# Interface mutations in a minibinder against ribosomal protein bS16

The target was small ribosomal subunit protein bS16.

Target sequence: MVKLRLKRFGRRNRSHYRITAVDGRRPRDSRVLEELGWYDPRAKTADQQVSLNRERIEHWLSVGAQPSDTLRNLLVRHGIVVRNK

Starting binder sequence: SYAEAEQRLINSVLPFGLEVEDQPELPPEIHRLGKRILRALNEEDYDELAELVEEMKKEVAKIHHEELEEMLEEIEKNIEEAKRERKKAAAQ

Computed backbone of the complex, before any changes:
């Protein structure tokens, strides 16, 4: 089962995130199947806050990958349709 | 502007949601409140959002989680700004 999630980087109060497809069968396994973008909530300009590989994200969603609730929120705000809850 | 205040609020709430989701061992009430907070943000129900954040601050204080406490203080500040800016924009 593939999950889409945000992996935290940086320090406390300076966090930024990478959007990744991961193998959910081993939750403690950090093996990344694909890098799908990034999210930097502290960036000064809107175009530097989010980068989404829409084609690859939509591909993973189409084969049943599940985003976390918070990642779903981010994707929907950026116009990506997320089905199957 | 309201647009800037709204974006700042979103950028403080989403990281908080991610930190909660990354810690499945947190008490179930914190996970439930986190989901309600995301919903209130989506609905732009800032009064409900403020109430939920206040409740979440109490729950997080019980477990002495400094990082989550800091994030909630930032969110609370951003809620008040978003409410203020929305009221200003509506007064046009």
């Amino acid at each position: 089962m593939v999950k889409l999630r945000l992996k935290r980087f940086g320090r406390r109060n300076r966090s930024h995130y990478r959007i990744t497809a991961v193998d959910g069968r081993r939750p403690r396994d950090s093996r990344v199947l694909e890098e799908l973008g990034w999210y930097d909530p502290r960036a000064k300009t809107a175009d530097q806050q989010v980068s989404l590989n829409r084609e690859r994200i939509e591909h993973w969603l189409s084969v049943g990958a599940q985003p976390s609730d918070t990642l779903r929120n981010l994707l929907v705000r950026h116009g990506i349709v997320v089905r199957n809850k | 502007s309201y647009a800037e205040a709204e974006q700042r609020l979103i950028n403080s709430v989403l990281p908080f949601g991610l930190e909660v989701e990354d810690q499945p061992e947190l008490p179930p009430e914190i996970h439930r409140l986190g989901k309600r907070i995301l919903r209130a943000l989506n609905e732009e129900d800032y009064d409900e959002l403020a109430e939920l954040v206040e409740e979440m601050k109490k729950e997080v204080a019980k477990i002495h989680h400094e990082e989550l406490e800091e994030m909630l203080e930032e969110i609370e500040k951003n809620i008040e700004e978003a409410k203020r800016e929305r009221k200003k924009a509506a007064a046009q």

All structures and binding effects described here were computed, not measured in experiments.

## Helix 1 and the target surface around Thr70 and Arg8

The first design, with asparagine in place of Gly17 and glutamine in place of Glu21, was predicted to bind far worse than the starting baseline. Binder Glu21 had hydrogen-bonded to target Ser68 and Thr70, including the Thr70 backbone, whereas glutamine kept only a bond to the Thr70 side chain. Position 17 stayed marginal, and packing against target Leu74 and Arg77 was lost. A carboxylate may suit this cluster of donors better than an amide.

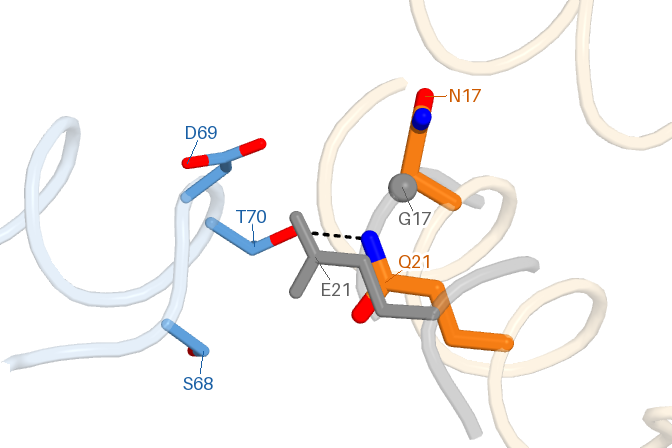
Glutamine in place of Glu21 and asparagine in place of Gly17 (old side chains gray, new orange), with target Ser68, Asp69 and Thr70 (blue). The close-ups each come from a single predicted structure, whose polar contacts are dashed; only those that persist from model to model count as bonds in the text.

With phenylalanine in place of Asn11 and tyrosine in place of both Leu18 and Glu19, the modelled interface deteriorated sharply. The original residues had supplied hydrogen bonds to target Tyr39 and Gln49, packing around target Leu6 and a salt bridge to target Arg8. The design could not be placed reliably, so its new contacts were unknown.

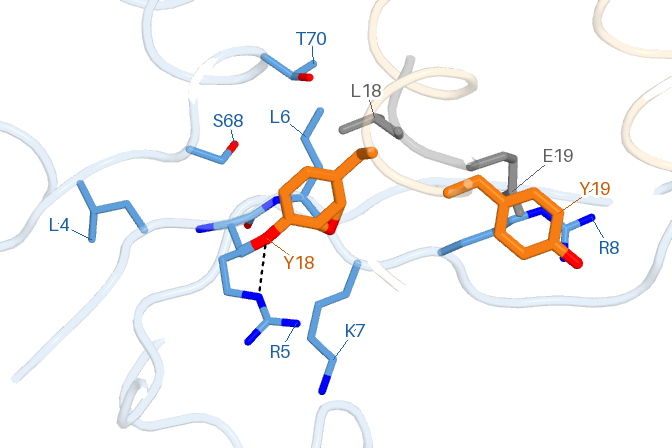
Tyrosine in place of Leu18 and Glu19, near target Leu6, Arg8 and Thr70.

Serine in place of Gln7, together with lysine in place of Glu19, was predicted to weaken binding. Position 7 only grazed target Gln49 in either form. Lysine turned the salt bridge with target Arg8 into a close approach of positive charges, a plausible penalty, and binder Lys35 lost its bridge to target Asp69.

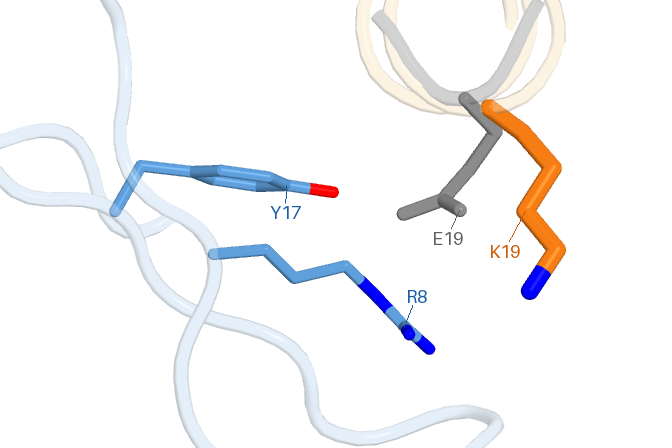
Lysine in place of Glu19, beside target Arg8 and Tyr17.

## The target helix from Asp69 to Arg77

A design with tryptophan in place of Leu14 and leucine in place of Gly17 was predicted to bind better and became the baseline. Tryptophan retained the packing against target Tyr39, Thr70, Asn73 and Leu74, reached Arg77 and hydrogen-bonded to Asn73. Target Arg77 also gained a salt bridge with binder Glu6 while losing binder Leu41. Leu17 made little contact, so the larger ring seemed the likelier contributor, although it was not tested alone.

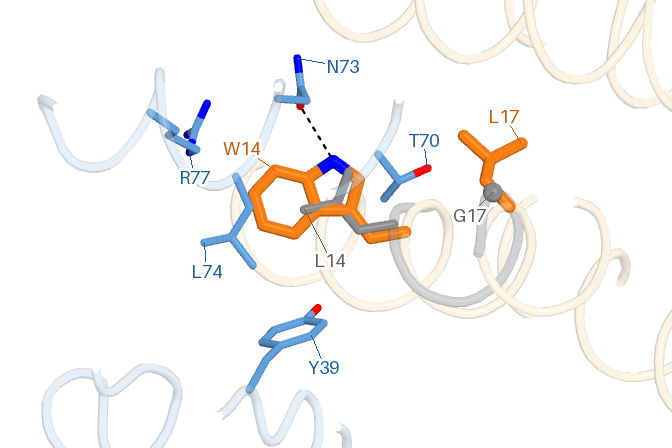
Tryptophan in place of Leu14 and leucine in place of Gly17, with target Tyr39, Thr70, Asn73 and Arg77.

With phenylalanine in place of Trp14 and aspartate in place of Asn42, the modelled interface improved, and both mutations joined the baseline. Phenylalanine kept most of the packing but gave up target Arg77 and the hydrogen bond to target Asn73. Position 42 exchanged its own Asn73 bond for an Arg77 salt bridge. Binder Glu6 lost its bridge, and binder Glu19 its packing against target Arg8. The new charge pair, the smaller ring or both may have outweighed these losses.

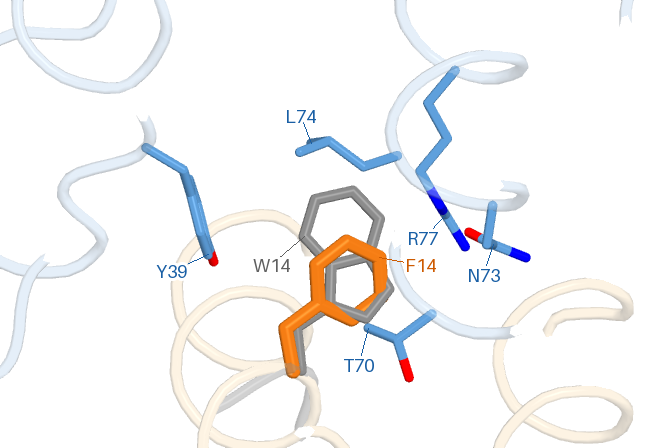
Phenylalanine in place of Trp14, among target Tyr39, Thr70, Asn73, Leu74 and Arg77.

Leucine in place of Phe14, alanine in place of Leu18 and asparagine in place of Asp42 left predicted binding about the same, and the baseline was kept. Position 14 lost target Tyr39, position 18 drew away from target Leu6, Tyr17 and Thr70, and the Arg77 bridge disappeared. New contacts may have compensated: binder Pro15 met Tyr39, while binder Glu19 packed against target Arg8 and hydrogen-bonded to Tyr17.

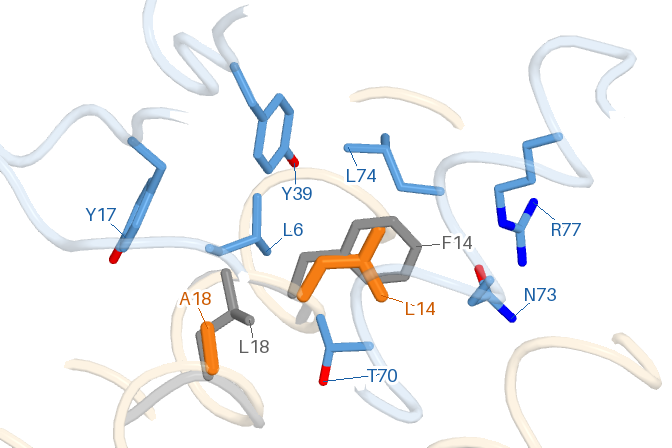
Leucine in place of Phe14 and alanine in place of Leu18, with target Leu6, Tyr17, Tyr39 and Thr70.

Alanine in place of Pro15 and proline in place of Glu21 were predicted to weaken binding greatly. Position 15 no longer rested against target Pro41, and Pro21, whose side chain cannot hydrogen-bond, lost the links to target Ser68 and Thr70. Salt bridges from binder Glu67 and Glu70 also vanished, and hydrogen bonds gained elsewhere apparently did not compensate. Proline may additionally have strained helix 1.

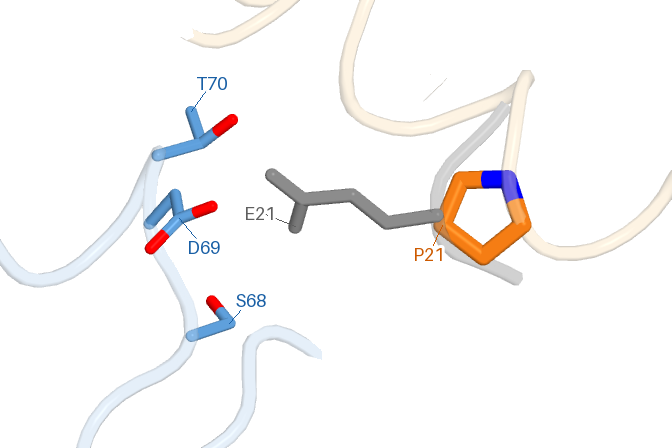
Proline in place of Glu21, near target Ser68, Asp69 and Thr70.

## The target strands and the region around Tyr39

The design carrying methionine in place of Asp22 and lysine in place of Leu41 was predicted to bind worse. Methionine lay against target Lys7, Arg8 and Tyr17, but the backbone hydrogen bond to target Arg28 was lost. Lysine bonded to target Asn73 while bringing positive charge near target Arg77, which lost its bridge to binder Asp42. The electrostatic cost may have exceeded the packing gain.

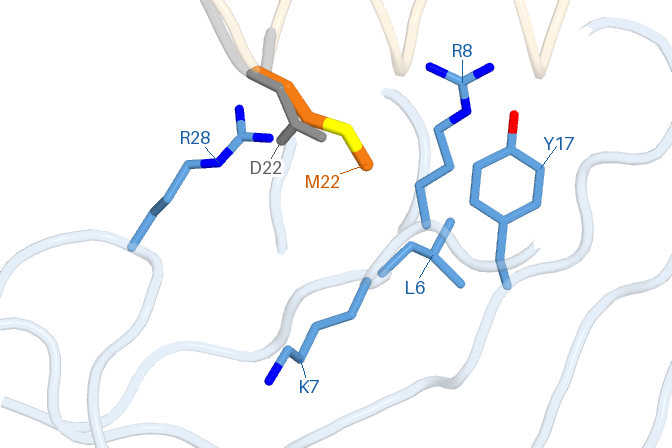
Methionine in place of Asp22, with target Lys7, Arg8, Tyr17 and Arg28.

With arginine in place of Leu18 and asparagine in place of Asp22, the modelled interface deteriorated severely. No dependable binding geometry emerged. Leu18 had sat against target Leu6, Tyr17 and Thr70, a largely nonpolar site that would probably accommodate a long, charged side chain poorly.

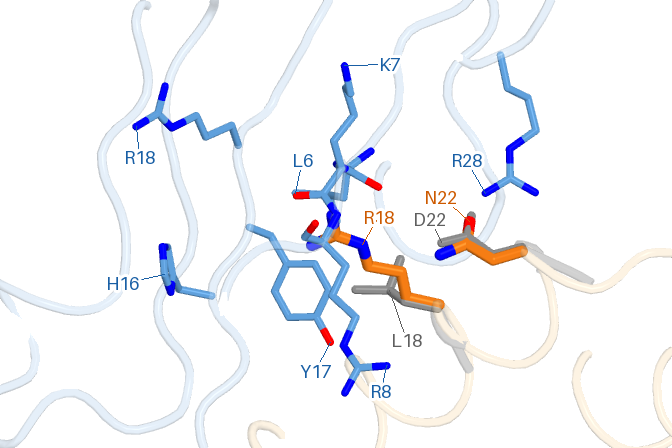
Arginine in place of Leu18 and asparagine in place of Asp22, overlaid on the baseline pose near target Leu6, Tyr17 and Arg28.

Combining tryptophan in place of Asn11, phenylalanine in place of Leu18 and methionine in place of Glu66 gave a design predicted to bind far worse. Tryptophan traded the hydrogen bonds to target Tyr39 and Gln49 for packing against target Tyr39, Val50, Leu74 and His78. Phe18 exchanged target Tyr17 for Leu71, and Met66 found no stable partner. Binder Phe14 and Pro15 lost target Tyr39 and Pro41, respectively, suggesting that the added bulk shifted helix 1.

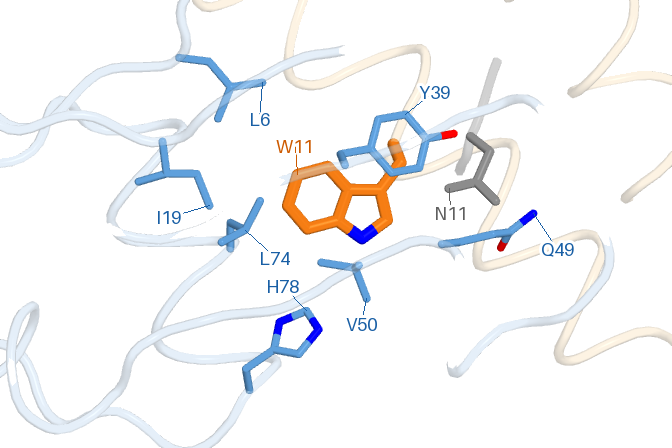
Tryptophan in place of Asn11, with target Tyr39, Gln49, Val50, Leu74 and His78.

Histidine in place of Asn11, paired with lysine in place of Leu41, was predicted to weaken binding. Histidine preserved the hydrogen bonds to target Tyr39 and Gln49 and added packing against both. Lys41 again approached target Arg77, and binder Asp42 again lost its salt bridge. This recurrence pointed to the lysine without clearing the histidine.

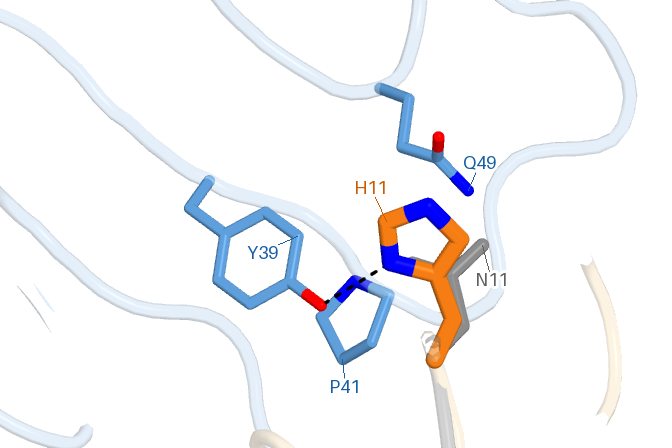
Histidine in place of Asn11, beside target Tyr39, Pro41 and Gln49.

## Helices 2 and 4 alongside helix 1

With tyrosine in place of both Glu21 and Leu38, the design was predicted to bind far worse. Glu21 had supplied the bonds to target Ser68 and Thr70, and Leu38 had rested against target Asp69 and Asn73. The rings may have crowded this region, but the modelled complex was too uncertain to show it.

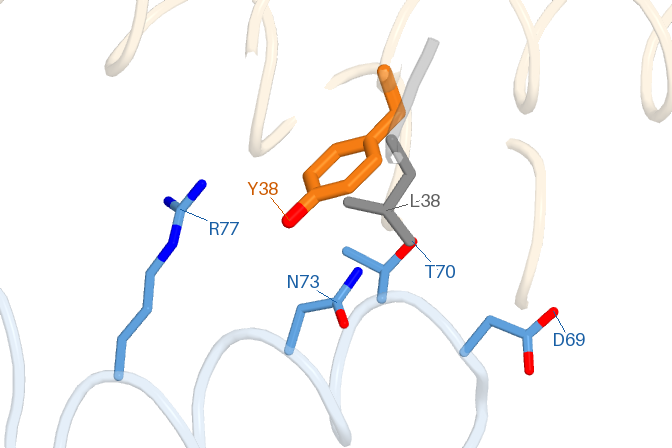
Tyrosine in place of Leu38, near target Asp69, Thr70 and Asn73.

Phenylalanine in place of Asp42 and lysine in place of Glu74 made the modelled interface deteriorate. The original acids had formed salt bridges with target Arg77 and Arg42, respectively. Phenylalanine instead touched target Val76, and lysine made no lasting contact, so the new hydrophobic packing appeared a poor exchange for the charge pairs.

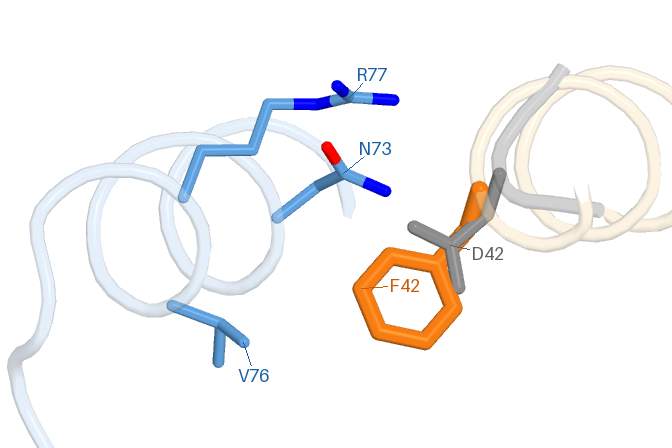
Phenylalanine in place of Asp42, with target Asn73, Val76 and Arg77.

Glutamate in place of Leu18, lysine in place of Leu38 and aspartate in place of Glu67 were together predicted to weaken binding greatly. Charges replaced both packing leucines, and the acid that had paired with target Arg8 was shortened. Burying charge is usually costly, but without a reliable pose the cause remained unresolved.

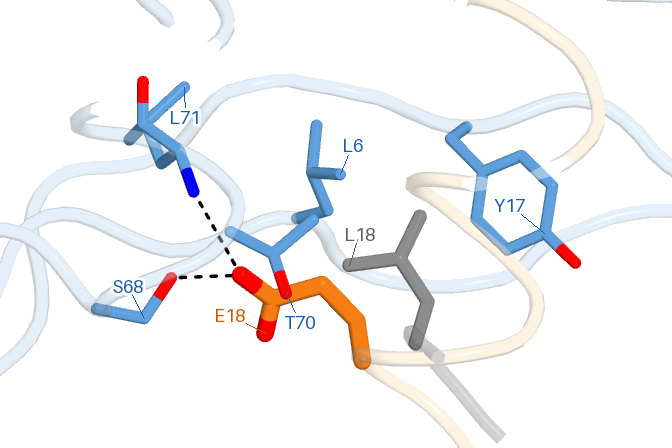
Glutamate in place of Leu18, near target Leu6, Tyr17 and Thr70.

## Target Thr70 and the neighbouring strands

When the binder carried asparagine in place of Glu21 and threonine in place of Leu38, the modelled interface deteriorated sharply. Asn21 only brushed target Thr70, losing the glutamate's hydrogen bonds, and Thr38 scarcely reached target Asn73. Binder Asp22 also lost its backbone bond to target Arg28. Both replacements were probably too short to span the gap.

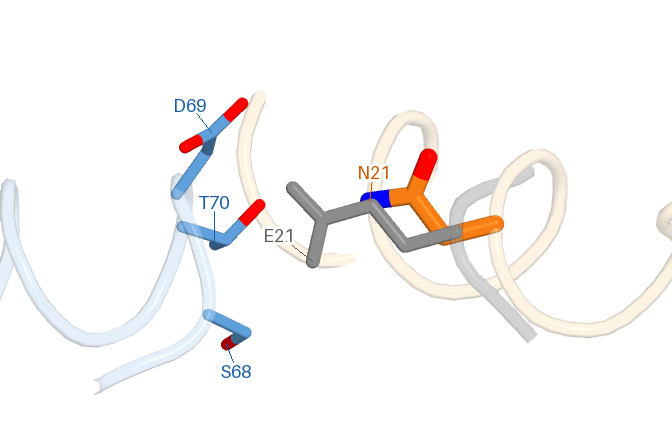
Asparagine in place of Glu21, beside target Ser68, Asp69 and Thr70.

A design with leucine in place of Phe14 and asparagine in place of Asp42 was predicted to bind worse. Leucine packed against target Thr70 alone, and the bridge to target Arg77 was lost. The same mutations had been roughly neutral when accompanied by Ala18, implying that alanine was preferable to leucine at position 18 in that background.

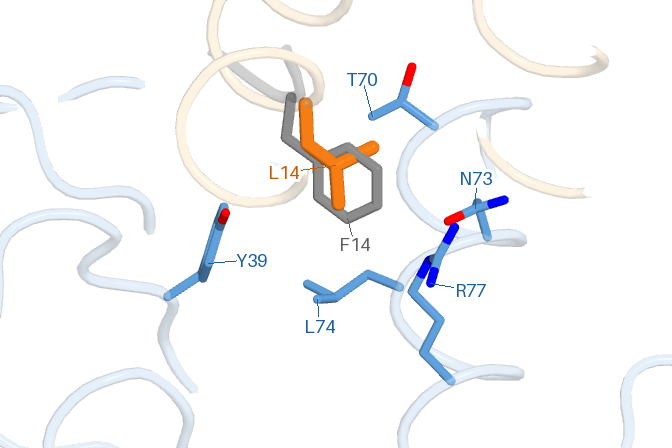
Leucine in place of Phe14, with target Tyr39, Thr70, Asn73 and Leu74.

Alanine in place of Leu18, aspartate in place of Glu19 and asparagine in place of Asp22 were predicted to strengthen binding and joined the baseline. Alanine still packed against target Leu6 and Tyr17. Aspartate kept the bridge to target Arg8 and added a hydrogen bond to Tyr17, while position 22 switched from target Arg28 to the Leu6 backbone. Binder Phe14 reached target Arg77, and the backbone of binder Pro15 bonded to Tyr17. The shorter side chains may have let helix 1 settle closer to the strands.

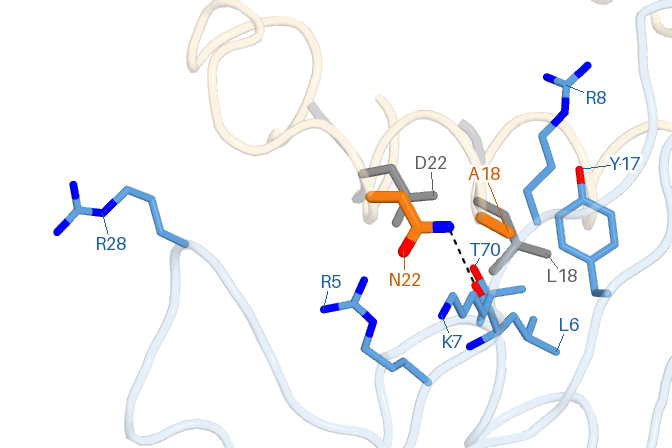
Alanine in place of Leu18 and asparagine in place of Asp22, with target Leu6, Arg8, Tyr17 and Arg28.

## The whole interface

That design was the best overall and was predicted to bind far better than the start, with a confidently modelled interface. It carried forward Phe14, Leu17, Ala18, Asp19, Asn22 and Asp42.

Final binder sequence: SYAEAEQRLINSVFPFLADVENQPELPPEIHRLGKRILRALDEEDYDELAELVEEMKKEVAKIHHEELEEMLEEIEKNIEEAKRERKKAAAQ

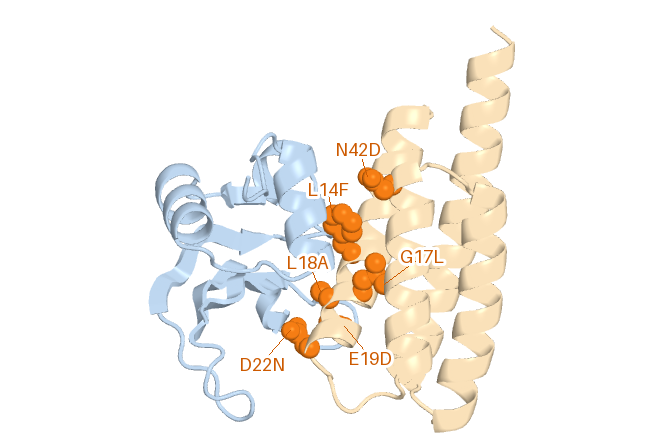
The final complex, with the target pale blue, the binder pale orange and side chains that differ from the start as orange spheres.

Because mutations came in groups, most preferences were inferred. On binder helix 1, the predictions favored an aromatic ring at position 14 against target Tyr39 and Leu74, alanine at 18 against target Leu6 and Tyr17, and an acid at 19 facing target Arg8. Around these, they favored asparagine at 11 and 22 for hydrogen bonding, proline at 15 for packing and glutamate at 21 for target Ser68 and Thr70. On helices 2 and 4, they favored leucine at 38, aspartate at 42 opposite target Arg77, and retained acids facing target Arg8, Arg12 and Arg42.

The predictions disfavored designs that replaced binder Glu21 or Leu38, put large rings at 11, put rings or charges at 18, or placed lysine at 19, 41 or 74, opposite the target's arginines.